# Designing a minibinder against a DUF7662 domain-containing protein

How do you grip a surface where charged, polar and aromatic groups sit side by side? Covering a ring can be favorable, but covering its polar neighbor strips away water that the binder must replace. That was the problem posed by this site on a DUF7662 domain-containing protein from Hyphomicrobiales.

Here is the target: MEAIMSKYDPLRHHLNRLKVKRWRASFDDVERILGTRLPASAYKYPAWWANEKTPTSHVQKLAWTPIGWRTEELDLAGKQVTFAKHR

And here is the starting design, a 65-residue minibinder: SEEEYSEEMREFIRQLVKNPHFQKKVREVLENGTGIAEDEDEREMIEMIKQPNFQKLLKEIMAEQ

Co-folded model of the target and the binder:
Amino acid sequence: MEAIMSKYDPLRHHLNRLKVKRWRASFDDVERILGTRLPASAYKYPAWWANEKTPTSHVQKLAWTPIGWRTEELDLAGKQVTFAKHR
Amino acid sequence: SEEEYSEEMREFIRQLVKNPHFQKKVREVLENGTGIAEDEDEREMIEMIKQPNFQKLLKEIMAEQ
């Protein structure tokens, strides 16, 4: 599948430039990197942040899973998530 | 089989059935044939909820609770 431009590409580029293997990101940090607000679903559904396809996780995970990163330790109430490099 | 959902997907759905936002969308689909989406991700979820194979899975998961 050919990659197309995605609104989540800035997050992928950010992760690629990180020099550490773990990053505890606030949702505000992610929005700042993206240059836009996250969709309402990111604040409503834990599954939005999943590393696998779920009812609400479709294209966003392409920002991190193909480059060996995964989400962990999601905290919707605290509006934070950890990105960790596994590959 | 007709439709196969991975154990990972089933576990995500077990958590979703407890989510008030998801419960509301399920009720909307059951009552009105569709739901109101606030974003594209939610629109895709609503389309999945409409599918008979997904509704069968929901009934299975709810029976396990």

Every structure and every verdict on binding here came from computation, not from experiment.

In the starting model, the binder's first helix lay against the target loop running through E52, T54 and P55. Binder loop residues E38 and D39 met the start of a target helix at A40 and S41, while the binder's third helix faced target K44, Y45 and W48. A script chose the mutations, always applying them to the best design so far.

1. What M9→E + T34→S did, basically, was boost predicted binding, and both mutations were carried forward. In the binder's first helix, methionine had rested against target T54 and P55, whereas glutamate touched only P55. Binder loop position 34 made no lasting contact either way. Nearby, binder F12 traded target A50 for P55, but these small rearrangements did not explain the gain, and neither mutation could be credited alone.

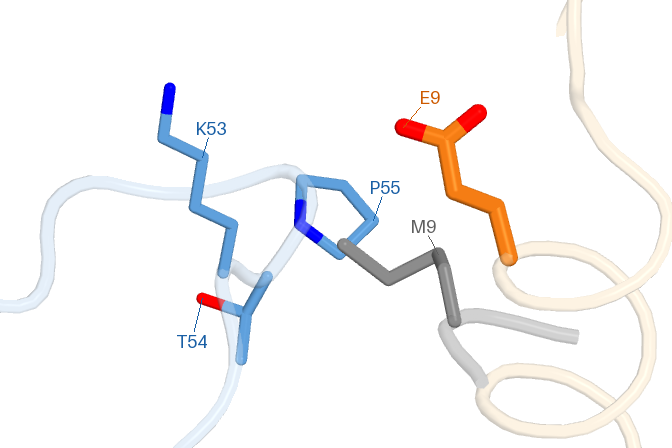
Binder M9→E beside target K53, T54 and P55, with the old side chain in gray, the new one in orange and target residues in blue. Only one of the repeated predictions is pictured each time, with dashes for its possible hydrogen bonds; the description keeps to bonds found in a majority of the models.

2. Given E38→L + E44→D, the variant was expected to fall far short of the best design so far in binding the target. Binder E38 had touched target A40 and formed a salt bridge with K44, while binder E44, in the third helix, had hydrogen-bonded to the backbone of target S57. The variant could not be placed reliably. Removing one charge and shortening the other's reach were both plausible causes.

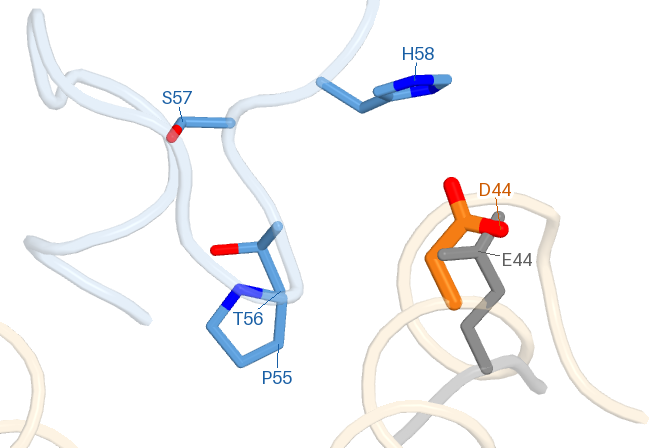
Binder E44→D with target P55, T56, S57 and H58.

3. Following E8→I + M45→V, modelled binding was sharply reduced. Binder E8, in the first helix, had only grazed target E52, and binder M45, in the third, had leaned on target Y45. No dependable arrangement emerged afterward. Both replacements branch close to the backbone, which helices tend to dislike, and valine lacks methionine's reach, so either helix stability or packing may have suffered.

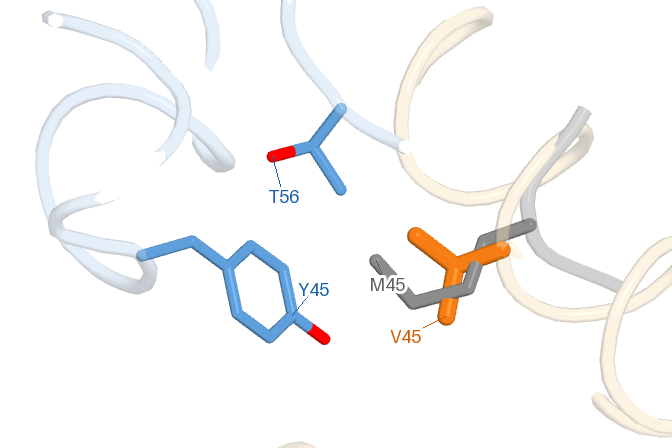
Binder M45→V with target Y45 and T56.

4. The predicted outcome of E42→K was a large loss of binding. From the binder's third helix, E42 had formed a salt bridge with target K44, hydrogen-bonded to target Y45 and lain against that tyrosine. With lysine there, the model found no convincing fit. This lone mutation suggested a simple reading: it put a positive charge opposite another and removed the tyrosine's hydrogen-bond acceptor.

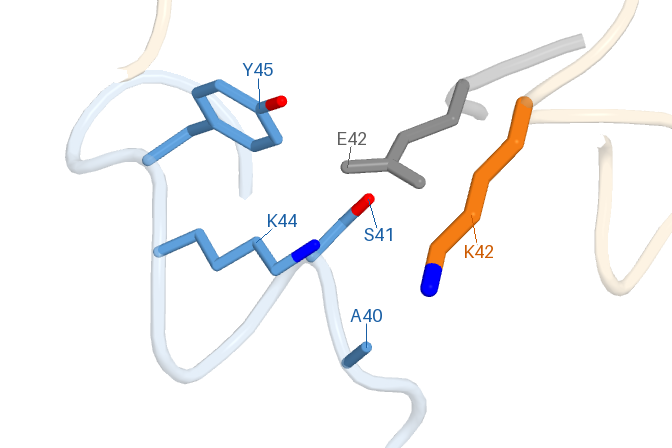
Binder E42→K, overlaid on the earlier design's pose, with target A40, S41, K44 and Y45.

5. If H21→N + E42→D was made, the prediction went, the binder would bind far worse. H21, in the binder's second helix, had nestled against target K44 and Y45, the same pair that binder E42 engaged. Aspartate preserved the negative charge, yet the binder's placement became uncertain. Perhaps the acid needed glutamate's length, although losing the histidine ring could also have been responsible.

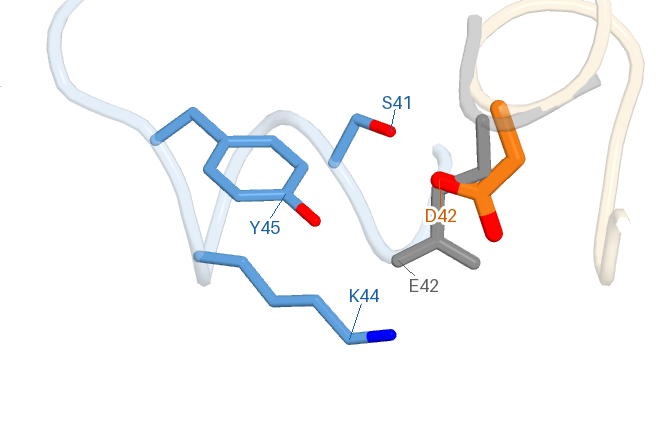
Binder E42→D with target S41, K44 and Y45.

6. What D41→F did was strengthen computed binding, and this variant became the best design so far. Aspartate, in the binder's third helix, had touched target S41 and hydrogen-bonded to W48. Phenylalanine gave up that bond but settled against target S41, Y45, A47 and W48. Apparently, covering this largely nonpolar patch was worth more than the polar contact. Elsewhere, binder E8 gained a hydrogen bond to the backbone of target K53.

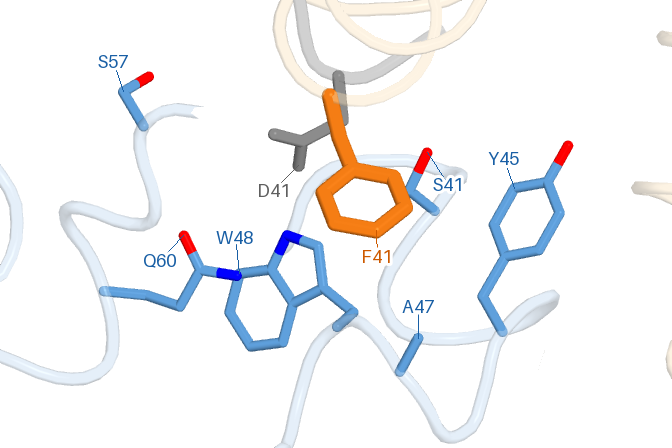
Binder D41→F with target S41, Y45, A47, W48, S57 and Q60.

7. Given F41→L, the variant was expected to roughly equal the best design so far in binding, so phenylalanine stayed. Leucine held on to target S41 and W48, let go of Y45 and A47, and picked up T56. The position therefore seemed to reward hydrophobic bulk without strictly requiring an aromatic ring.

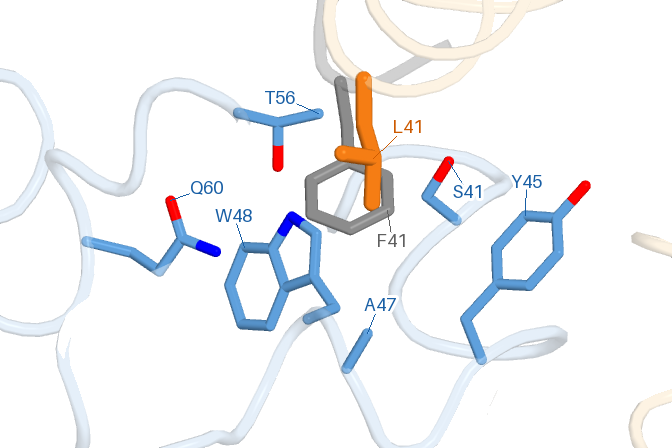
Binder F41→L with target S41, Y45, A47, W48, T56 and Q60.

8. Following L16→A, predicted binding was essentially unaltered, and the mutation was not kept. This leucine in the binder's first helix had merely brushed target Y45 and A47, and alanine made no persistent contact. Binder E8 also lost its hydrogen bond to target K53, as it had in the previous variant, suggesting that neither that bond nor L16 contributed much.

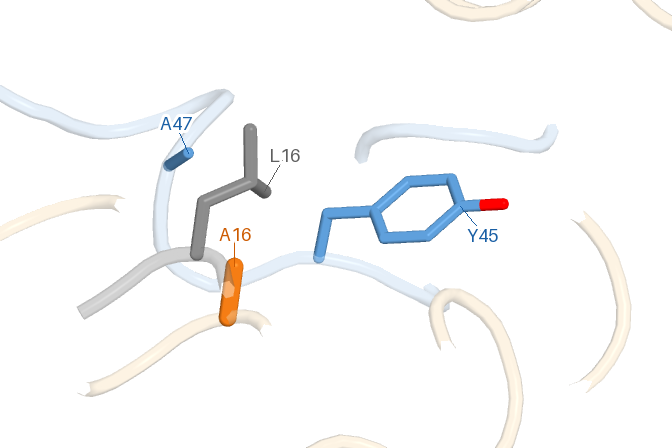
Binder L16→A with target Y45 and A47.

9. The outcome of E44→Q + M45→A was a steep loss of modelled binding. Binder E44 had lain against target T56 and S57, hydrogen-bonding to the serine's backbone and side chain, while binder M45 had touched target Y45. Now the binder sat in a different orientation, with glutamine against target P46 and alanine out of steady contact. Giving up a charge and a hydrophobic neighbor together may have unseated the third helix.

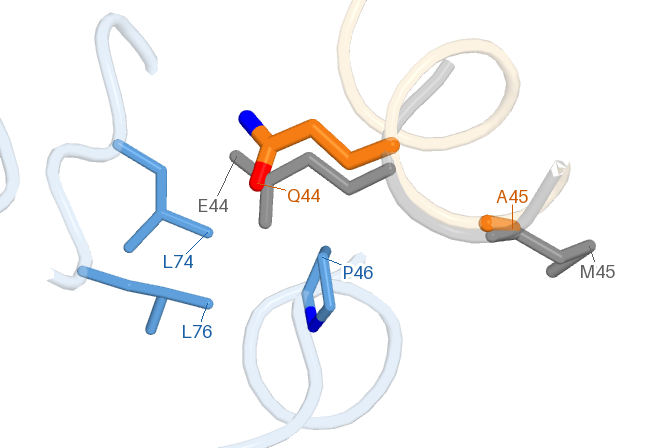
Binder E44→Q + M45→A, with the old binder overlaid on the new pose, beside target P46, L74 and L76.

10. With E42→S + M45→L in place, the binder was predicted to bind much worse. Serine barely reached target S41, and the salt bridge to target K44 and hydrogen bond to Y45 were gone. Leucine still met target Y45 and added T56, but the binder shifted, and its E8 lost touch with target E52 and K53. The missing glutamate was the likelier cause, though leucine could not be cleared.

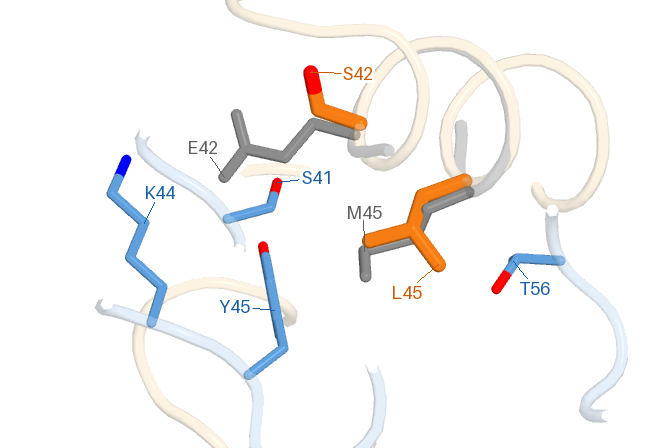
Binder E42→S + M45→L with target S41, K44, Y45 and T56.

11. What E38→M + E42→P did, basically, was cut predicted binding severely. Both binder glutamates had paired with target K44, and without them there was no trustworthy model of the complex. Beyond removing that lysine's partners, the change may have disturbed the third helix, since proline constrains the backbone and has no amide hydrogen to donate.

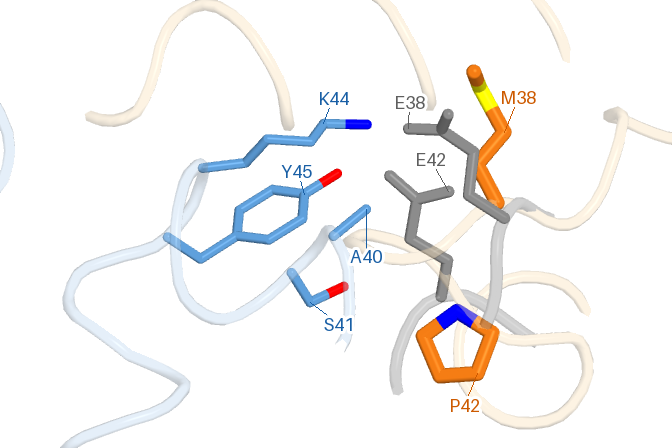
Binder E38→M + E42→P, overlaid on the earlier design's pose, with target A40, S41, K44 and Y45.

12. Given D39→S, the variant was expected to trail far behind the best design so far in binding. From its loop, binder D39 had touched target P39 and hydrogen-bonded to the backbone of A40 and S41, as well as to the S41 side chain. A carboxylate suits the start of a helix, where backbone NH groups lie exposed. Short, neutral serine presumably could not supply that cap, and the binder found no definite position.

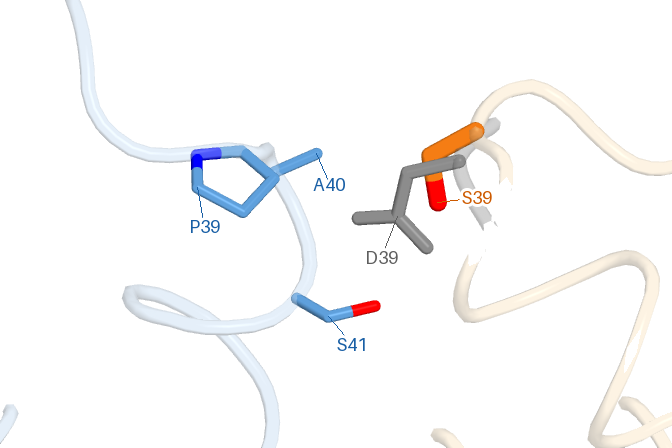
Binder D39→S, overlaid on the earlier design's pose, with target P39, A40 and S41.

13. Following F22→L + E42→R, computed binding was greatly reduced. F22, in the binder's second helix, had made only glancing contact with target Y45, whereas binder E42 had held both K44 and Y45. The new complex was too uncertain to read. Arginine probably repeated lysine's problem of facing a like charge, with the effect of leucine left unresolved.

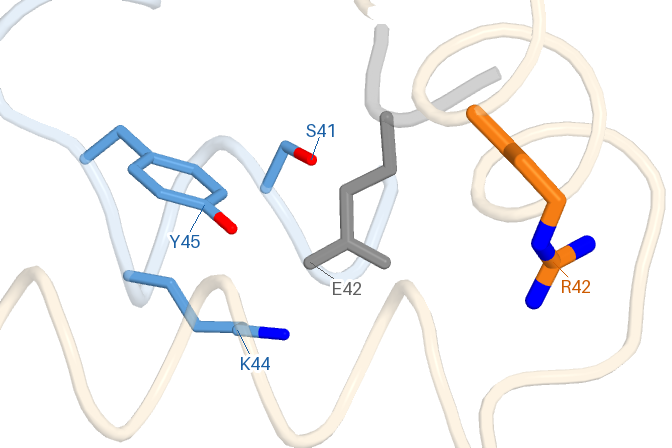
Binder E42→R, overlaid on the earlier design's pose, with target S41, K44 and Y45.

14. The predicted outcome of H21→W + D39→Y was a heavy loss of binding. Binder H21 had sat against target K44 and Y45, and binder D39 had capped the target helix at A40 and S41. With larger rings at both positions, no reliable docking emerged. Losing the cap would fit the D39→S result, although crowding by either ring might have added to it.

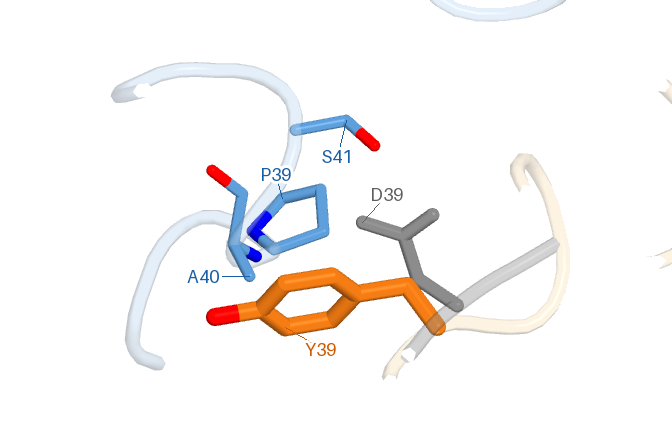
Binder D39→Y, overlaid on the earlier design's pose, with target P39, A40 and S41.

15. If I13→Y + F22→W was made, the binder was expected to bind worse. In its first helix, tyrosine touched target P55 as isoleucine had, and tryptophan made fuller contact with target Y45 than phenylalanine had. Meanwhile, binder Y5 lost target P55, and binder E8 lost its contact with target E52 and its bond to K53. The added bulk may have displaced neighbors, but the contacts did not settle the cause.

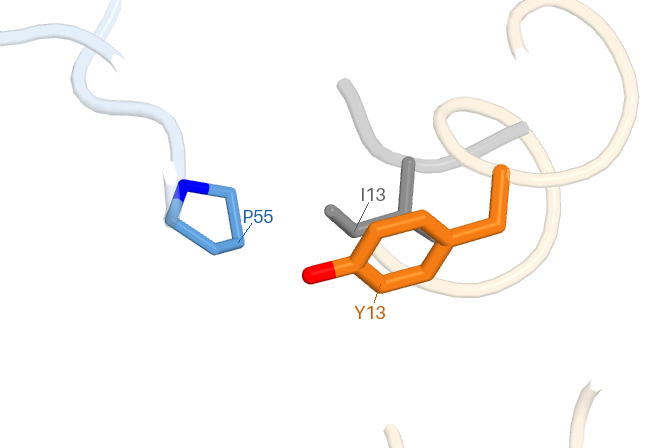
Binder I13→Y with target P55.

16. What F12→Y + M45→Y did was improve predicted binding, and both mutations were kept. In the binder's first helix, Y12 retained target A47, T54 and P55 but no longer touched A50. The binder's new Y45 lay against the target's own Y45, as methionine had, and also reached target T56. That wider coverage offered a plausible explanation, but neither tyrosine was tested alone.

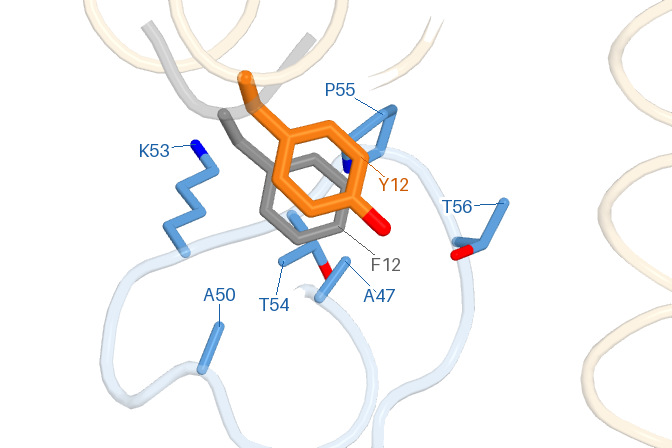
Binder F12→Y with target A47, A50, K53, T54, P55 and T56.

17. Given I36→P + E44→Y, the variant was expected to fall a long way short of the best design so far in binding. Binder Y44 still rested on target T56 and S57, but glutamate's hydrogen bonds to S57 had vanished, so contact alone may have been insufficient there. Binder position 36 had no steady target contact before or after, though proline could have reshaped the loop carrying E38 and D39.

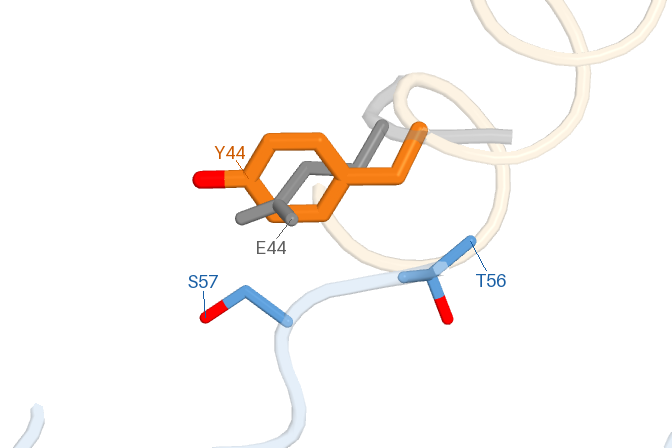
Binder E44→Y with target T56 and S57.

18. Following F41→D + Y45→M, which restored two of the binder's starting residues, modelled binding was reduced. Aspartate regained its hydrogen bond to target W48 but gave up target Y45 and A47, while methionine kept target Y45 and lost T56. This agreed with the earlier gain from D41→F alone, although it left the share of binder position 45 unknown.

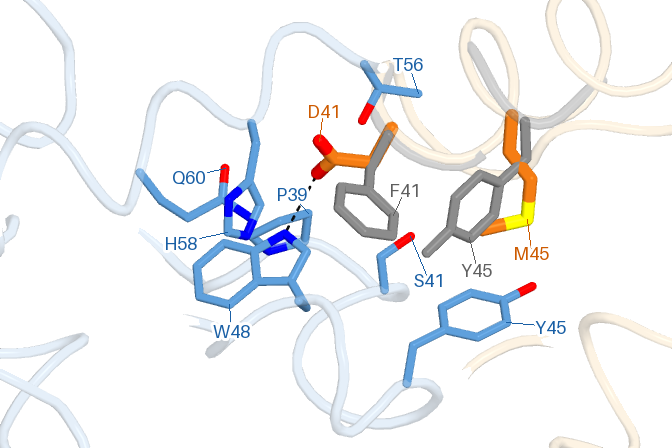
Binder F41→D + Y45→M with target P39, S41, Y45, W48, T56, H58 and Q60.

The best design overall was therefore variant 16, carrying M9→E + F12→Y + T34→S + D41→F + M45→Y. It was predicted to bind far better than the starting design, and its interface was modelled with confidence.

Here is its sequence: SEEEYSEEEREYIRQLVKNPHFQKKVREVLENGSGIAEDEFEREYIEMIKQPNFQKLLKEIMAEQ

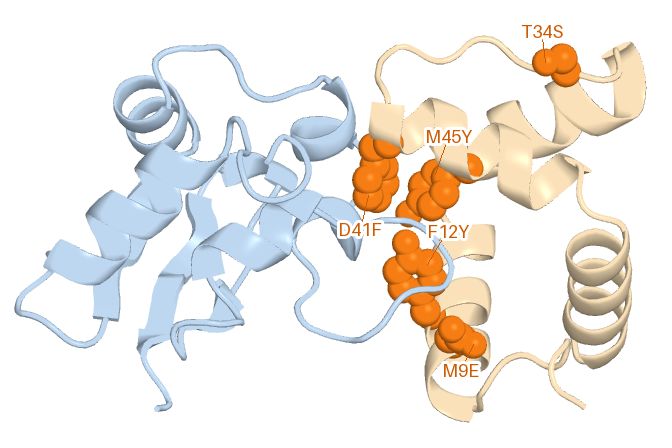
The whole final complex, with the target in pale blue, the binder in pale orange and side chains that differ from the start as orange spheres.

So what did this target want from a binder? The predictions favored well-placed acids: binder D39 to cap the target helix at A40 and S41, and binder E42 to engage target K44 and Y45. Single mutations supported both. They also favored keeping binder E44 for hydrogen bonds to target S57, and binder E38 and H21 beside target K44, though that evidence came only from paired mutations.

Among those acids, the predictions favored a bulky hydrophobic side chain at binder position 41, against target W48, with phenylalanine and leucine serving about equally. Tyrosines at binder positions 12 and 45 were favored as a pair, covering target Y45, A47 and the loop from T54 to T56, while binder position 16 tolerated alanine.

The things to avoid, on these predictions, were a positive charge facing target K44, shortening or neutralizing those acids, and assuming that a larger ring would help anywhere. The favored binder covered the target's nonpolar patch while still giving the surrounding polar groups their partners.